Engineer: What surface of the target does the binder cover?

Analyst: The target is an NFACT RNA-binding domain-containing protein from a viral metagenome. The 93-residue minibinder covers an exposed strand, its adjoining loop and a neighbouring patch of sheet. All structures and binding outcomes here are computational estimates, not measurements.

Engineer: The target sequence is: MSYKTEIKCIRGQNIIFYIGKCAAGNFDIIDLAEENDIWFHISNESSAHVIASIPENTDKKELKYIIKQGAILCKQHSRYKTSKQSTTIVFTKVKHVTKTTIPGTVIISEEKVVHI

The starting binder is: LSLLVAVLTDLPNFAQLIMDANRNGDDAALAELKDKSLQIIKDFGDDPEFANAVEIARELVVAVEKRLSDDEIQAIRDKGKAELAKEGYSIQS

The predicted pose of the binder on its target:
């Protein structure tokens, strides 16, 4: 499979995460995502792309927990998985992610960061 | 996305591909990337909105012709990323 699916129970709700396993898989998960899903990446380094499927009517509090879990998954599937040092994870809505002509490479806007 | 953002996205990608082609000894890829950079100069060379993009494309042509080092090409890539950032975009792989 070009991507992996993980389900995490977050505050009593099962949240689906997609994890690209290669350049093609990083694009495939963008194609299956919805515009308000959240995309995650290691800041300014090559890494697996992670997308959290965001349920309808997810409030701001719930979203904070989902974002933290998505960032943790992004680090876990990176070269930093065992690092004790803080890792900077960028995230944005999938609607702000645009594929380029180079597989796996995107341009993004409206990104925010979290340190895990 | 605007046409400017599309062109500015291509320039850092071309820089990366030039470094890859140099490492692999892929002269056909180098010739193609030079031709693509020349096409940007041809298409946008007289448009002030694209002046910075055209200058980066000229630097990429020189990078191929002079066989610039990875450090020199990375500096060109960084100029392209800085121009993208002025438009509100960053590039991630």
């Amino acid at each position: 499979m070009s991507y992996k699916t993980e389900i995490k129970c977050i505050r009593g709700q099962n949240i689906i995460f997609y994890i690209g396993k290669c350049a093609a898989g990083n694009f495939d998960i963008i194609d299956l995502a919805e515009e308000n899903d959240i995309w995650f990446h290691i800041s300014n380094e090559s890494s697996a792309h992670v997308i959290a499927s965001i349920p309808e009517n997810t409030d701001k509090k719930e979203l904070k927990y989902i974002i933290k879990q998505g960032a943790i998954l992004c680090k876990q599937h990176s070269r930093y998985k065992t690092s004790k040092q803080s890792t900077t994870i960028v995230f944005t809505k999938v609607k702000h992610v645009t594929k380029t002509t180079i597989p796996g490479t995107v341009i993004i806007s409206e990104e925010k960061v979290v340190h895990i | 996305l605007s046409l400017l953002v599309a062109v500015l996205t291509d320039l850092p990608n071309f820089a990366q591909l030039i470094m890859d082609a140099n490492r692999n000894g892929d002269d056909a890829a180098l010739a193609e990337l030079k031709d693509k950079s020349l096409q940007i100069i041809k298409d946008f060379g007289d448009d002030p909105e694209f002046a910075n993009a055209v200058e980066i494309a000229r630097e990429l042509v020189v990078a191929v012709e002079k066989r610039l080092s990875d450090d020199e090409i990375q500096a060109i890539r960084d100029k392209g990323k800085a121009e993208l950032a002025k438009e509100g975009y960053s590039i991630q792989s």

Each step modifies the reference, the best design so far. First, does I91D, in the binder's short terminal strand, weaken the interaction?

Analyst: Yes, the predicted loss is large. I91 rests against target T105 and I107, and with aspartate no reliable complex emerges. A charge probably suits this largely nonpolar spot poorly.

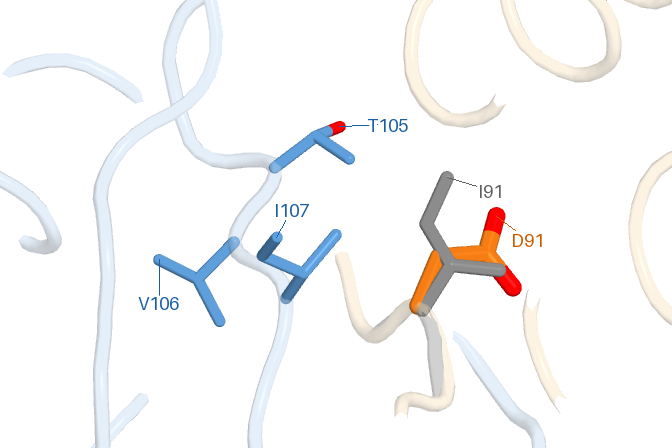
I91D beside target T105, V106 and I107, with the old side chain gray, the new one orange and target residues blue. Each close-up shows one of several predicted models, with close polar atoms joined by dashes; the discussion ignores those that don't recur across predictions.

Engineer: Can S90Y, next door, out-bind the reference?

Analyst: No, it is predicted to fall short. The backbone hydrogen bond to target I108 survives and the ring reaches target E111, but bulk seems unhelpful here.

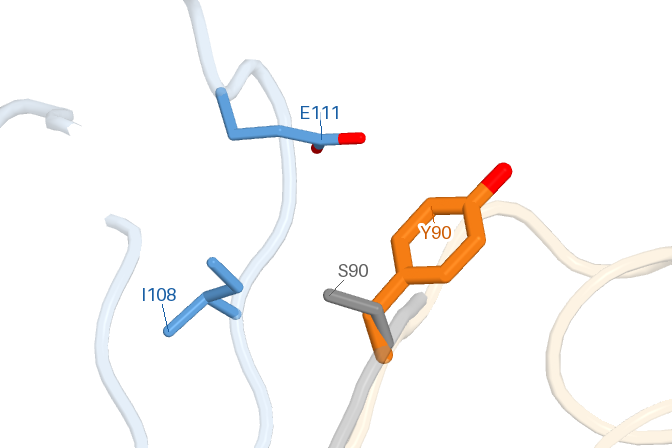
S90Y with target I108 and E111.

Engineer: What is the expected effect of N13Q/Y89T/I91V/S93T?

Analyst: Much weaker predicted binding. Originally N13 touches target I102, Y89 and I91 flank target I107, and S93 hydrogen-bonds to target H49 and T105. The variant has no dependable placement, and no single change can be blamed.

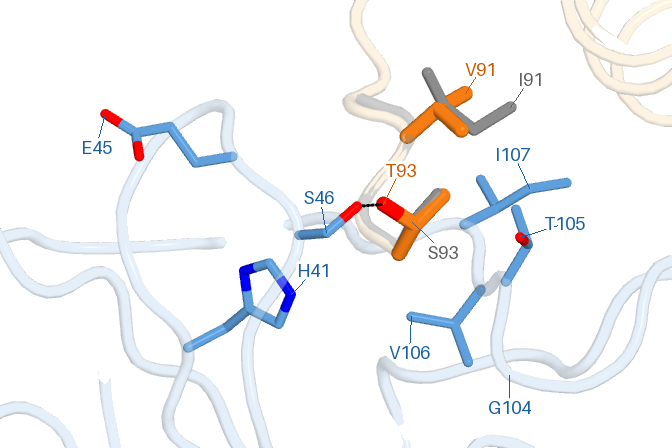
S93T and I91V near target H41, T105 and I107.

Engineer: Does S93L, at the binder's last residue, weaken the interaction?

Analyst: Yes, severely in the model. Leucine touches target S46 and T105 and keeps the backbone bond to H49, but loses serine's hydrogen bond to T105. Binder Q92 also loses a bond to target N44. A small hydroxyl appears to fit better.

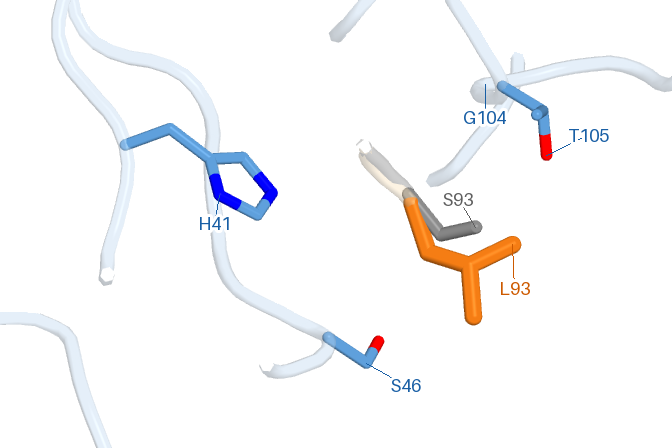
S93L with target H41, S46 and T105.

Engineer: Can L1A/S93N beat the reference?

Analyst: No, predicted binding falls far short. Alanine gives up L1's contact with target T98. Asparagine, though polar, lies against target S46 and T105 without either of serine's hydrogen bonds. Both losses may matter.

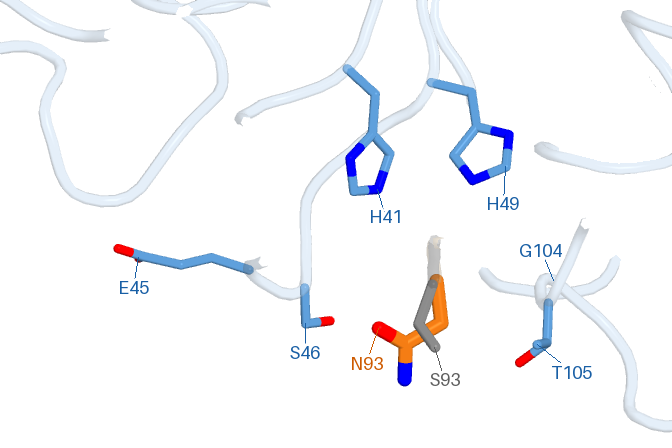
S93N with target S46, H49 and T105.

Engineer: What should we expect from L84E/Q92L?

Analyst: A large predicted drop. L84, in the binder's fourth helix, only grazes target I107, while Q92 sits against target W39, H41 and I108 and hydrogen-bonds to H41 and N44. No trustworthy complex remains to separate the two effects.

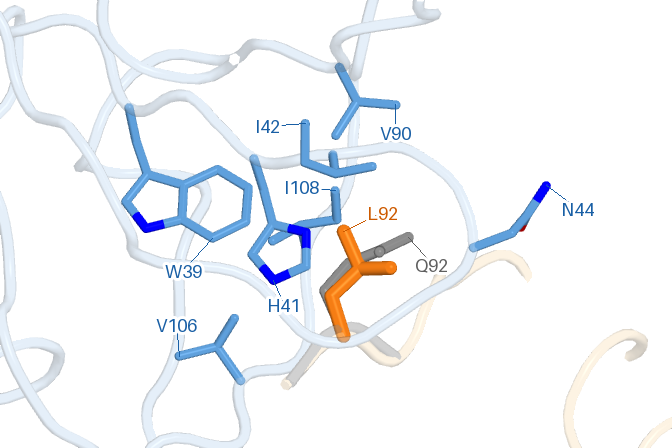
Q92L with target W39, H41, N44 and I108.

Engineer: Does Q92Y weaken the interaction?

Analyst: No, it is predicted to tighten, making this the new reference. Tyrosine gives up the bonds to target H41 and N44, keeps the backbone pairing with V106 and contacts with W39, H41 and I108, and adds target S43 and V90. Binder S93 gains a backbone bond to target H41. A less polar side chain may suit this aromatic patch.

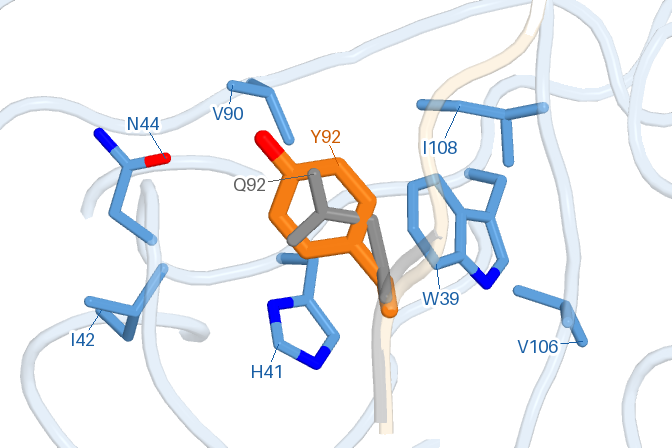
Q92Y with target W39, H41, V90 and I108.

Engineer: Can D10Q/S93G outdo that?

Analyst: No, it trails far behind in the prediction. Binder position 10 has no stable target contact either way. Glycine bonds through its backbone to target H41 and S47 but loses H49 and T105, again suggesting that serine matters, though the changes come together.

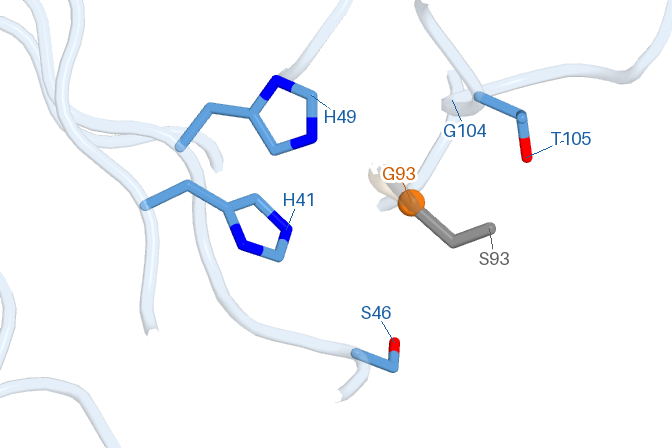
S93G with target H41, H49 and T105.

Engineer: What is the expected effect of T9S/N13Y/L84W/I91F?

Analyst: Sharply diminished predicted binding. In the reference, T9 meets target T100 and I107, N13 meets I102, and L84 and I91 adjoin I107. Three new aromatic side chains might crowd that region, but there is no reliable arrangement to inspect.

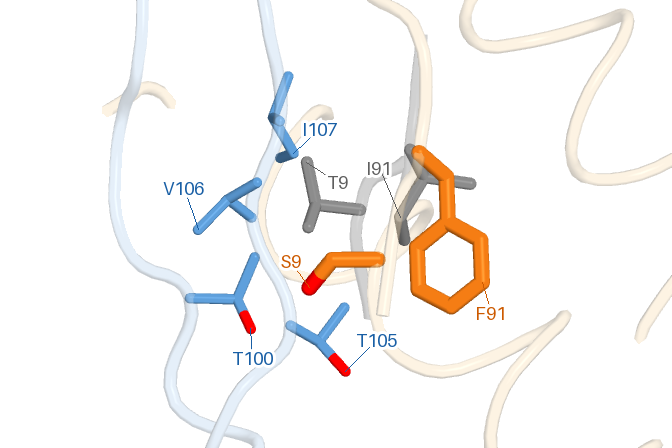
I91F and T9S with target T100, T105 and I107.

Engineer: Does L1I/E32T/F44H/A51K weaken the interaction?

Analyst: No, the modelled interaction tightens, and all four carry forward. I1 keeps target T98 but drops the I107 contact that L1 makes in the outgoing reference, and S93 loses its bond to target H41. The other three sit in helices without lasting target contacts, so the interface does not explain the gain.

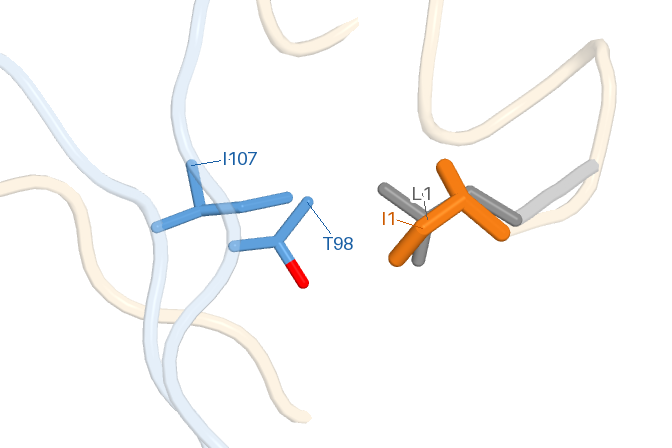
L1I with target T98 and I107.

Engineer: Can S90D out-bind this reference?

Analyst: No, it is predicted to bind less well. Serine here hydrogen-bonds to target E111. Aspartate keeps the backbone pairing with target I108 but brings a negative charge beside that glutamate, probably causing repulsion.

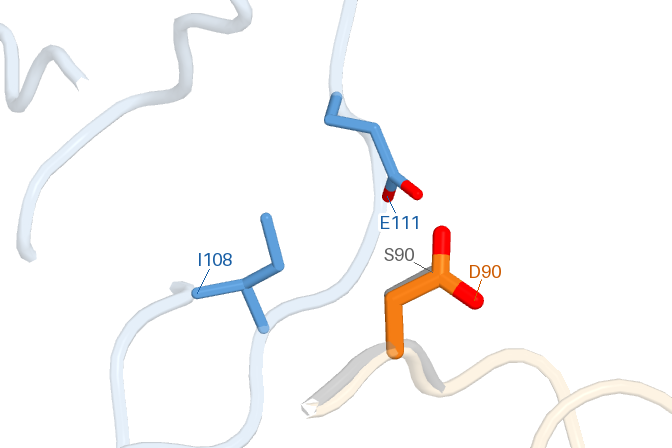
S90D with target I108 and E111.

Engineer: What should I1M/N13L do to binding?

Analyst: It is expected to diminish it. Methionine trades target T98 for I107, and leucine touches target T100 as well as I102. Meanwhile binder T9 loses target T100 and binder I91 loses target T105, so the new contacts may displace useful ones.

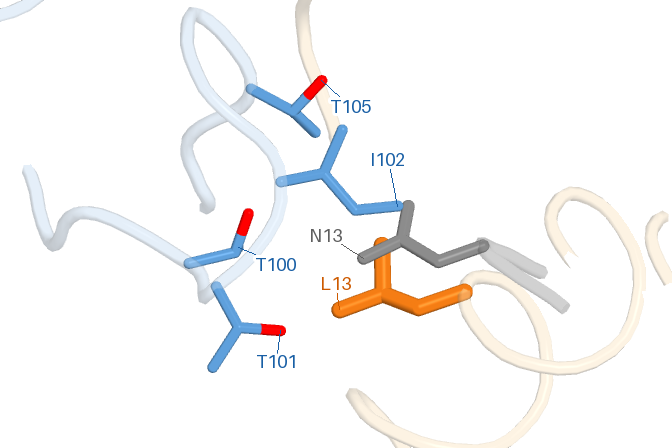
N13L with target T100, I102 and T105.

Engineer: Does L11V/P12V, in the first helix, weaken the interaction?

Analyst: No, predicted binding strengthens, and this becomes the reference. Neither position holds a target contact before or after, but neighbouring N13 gains a hydrogen bond to target T100. Removing proline may settle the helix, although that change is not tested alone.

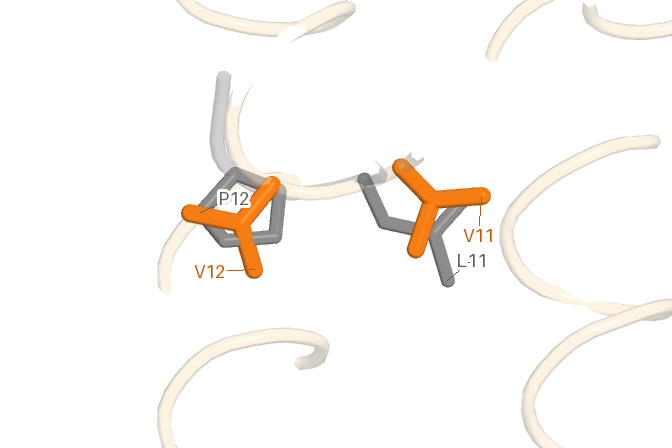
L11V and P12V, with no target residue close enough to draw.

Engineer: Can N13E/L17N/L84I/Y92D do better?

Analyst: No, it is predicted to be far weaker. N13 and L17 normally lie against target I102, L84 skims I107, and Y92 covers the W39 patch. The variant finds no convincing fit, perhaps because charged and polar groups now face nonpolar surfaces.

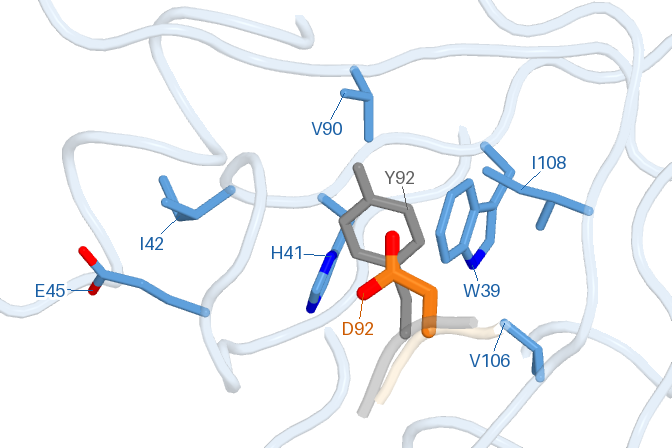
Y92D with target W39, H41, V90 and I108.

Engineer: What is the expected effect of V12P/L38E/I73V/Y92S?

Analyst: A steep predicted decline. Serine keeps target W39, H41 and V106 but loses S43, V90 and I108. The other three changes lie off the interface, yet as proline returns, N13's bond to target T100 disappears. Binder I91 also loses target T105 and I107. The damage may have several sources.

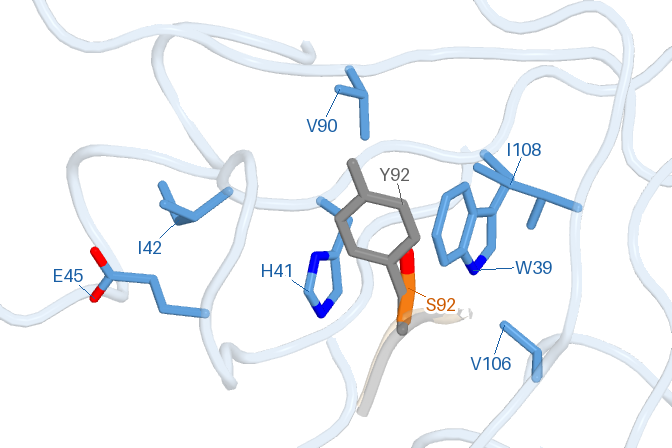
Y92S with target W39, H41, V90 and I108.

Engineer: Does Y92V weaken the interaction?

Analyst: No, predicted binding is essentially unaffected, and tyrosine stays. Valine retains the same target contacts as serine at this position, while binder S90 now nestles against target I108. Tyrosine's longer reach therefore seems dispensable, and losing it probably does not explain the previous step by itself.

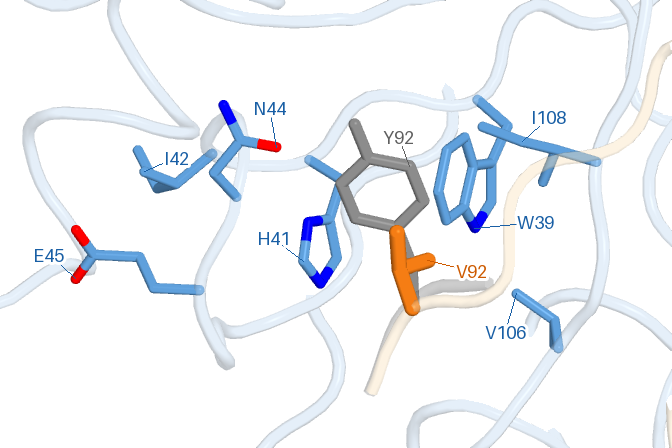
Y92V with target W39, H41, V106 and I108.

Engineer: Can G88F/Y92I out-bind the reference?

Analyst: No, it falls far short in the model. Position 88, in the loop before the binder's strand, only brushes target I108 and S109 either way. Isoleucine keeps target W39, H41, V106 and I108 but loses S43 and V90. Since valine is tolerated, I suspect the loop needs glycine's flexibility, but the contacts do not settle it.

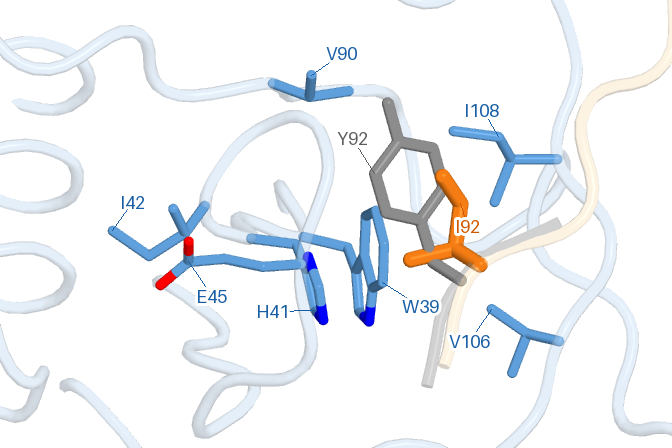
Y92I with target W39, H41, V106 and I108.

Engineer: Which design is best overall?

Analyst: The one carrying L1I/L11V/P12V/E32T/F44H/A51K/Q92Y. It is predicted to bind far better than the start, with a confidently modelled interface.

Its sequence is: ISLLVAVLTDVVNFAQLIMDANRNGDDAALATLKDKSLQIIKDHGDDPEFKNAVEIARELVVAVEKRLSDDEIQAIRDKGKAELAKEGYSIYS

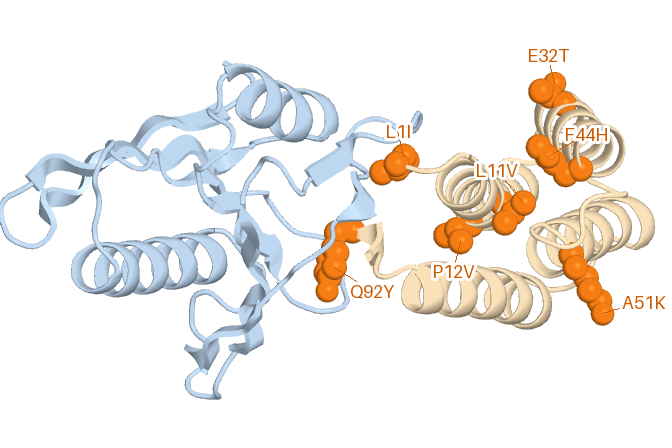
The final complex, with the target pale blue, the binder pale orange and side chains that differ from the start as orange spheres.

Engineer: So what does this target want from a binder?

Analyst: The predictions favor a short strand whose positions 90 and 92 pair through the backbone with target I108 and V106. They favor serine at 90 beside target E111, isoleucine at 91 against T105 and I107, tyrosine or valine at 92 against W39 and H41, and serine at 93 bonding to T105 and H49.

Binder Y89 and T9 add cover around target I107, while N13 and L17 meet target I102, with N13 also bonding to target T100. These four are never changed alone, so their individual importance is less certain.

The predictions argue against aspartate at 90 or 91 and bulk at 90 or 93, and more tentatively against proline at 12 and replacing G88.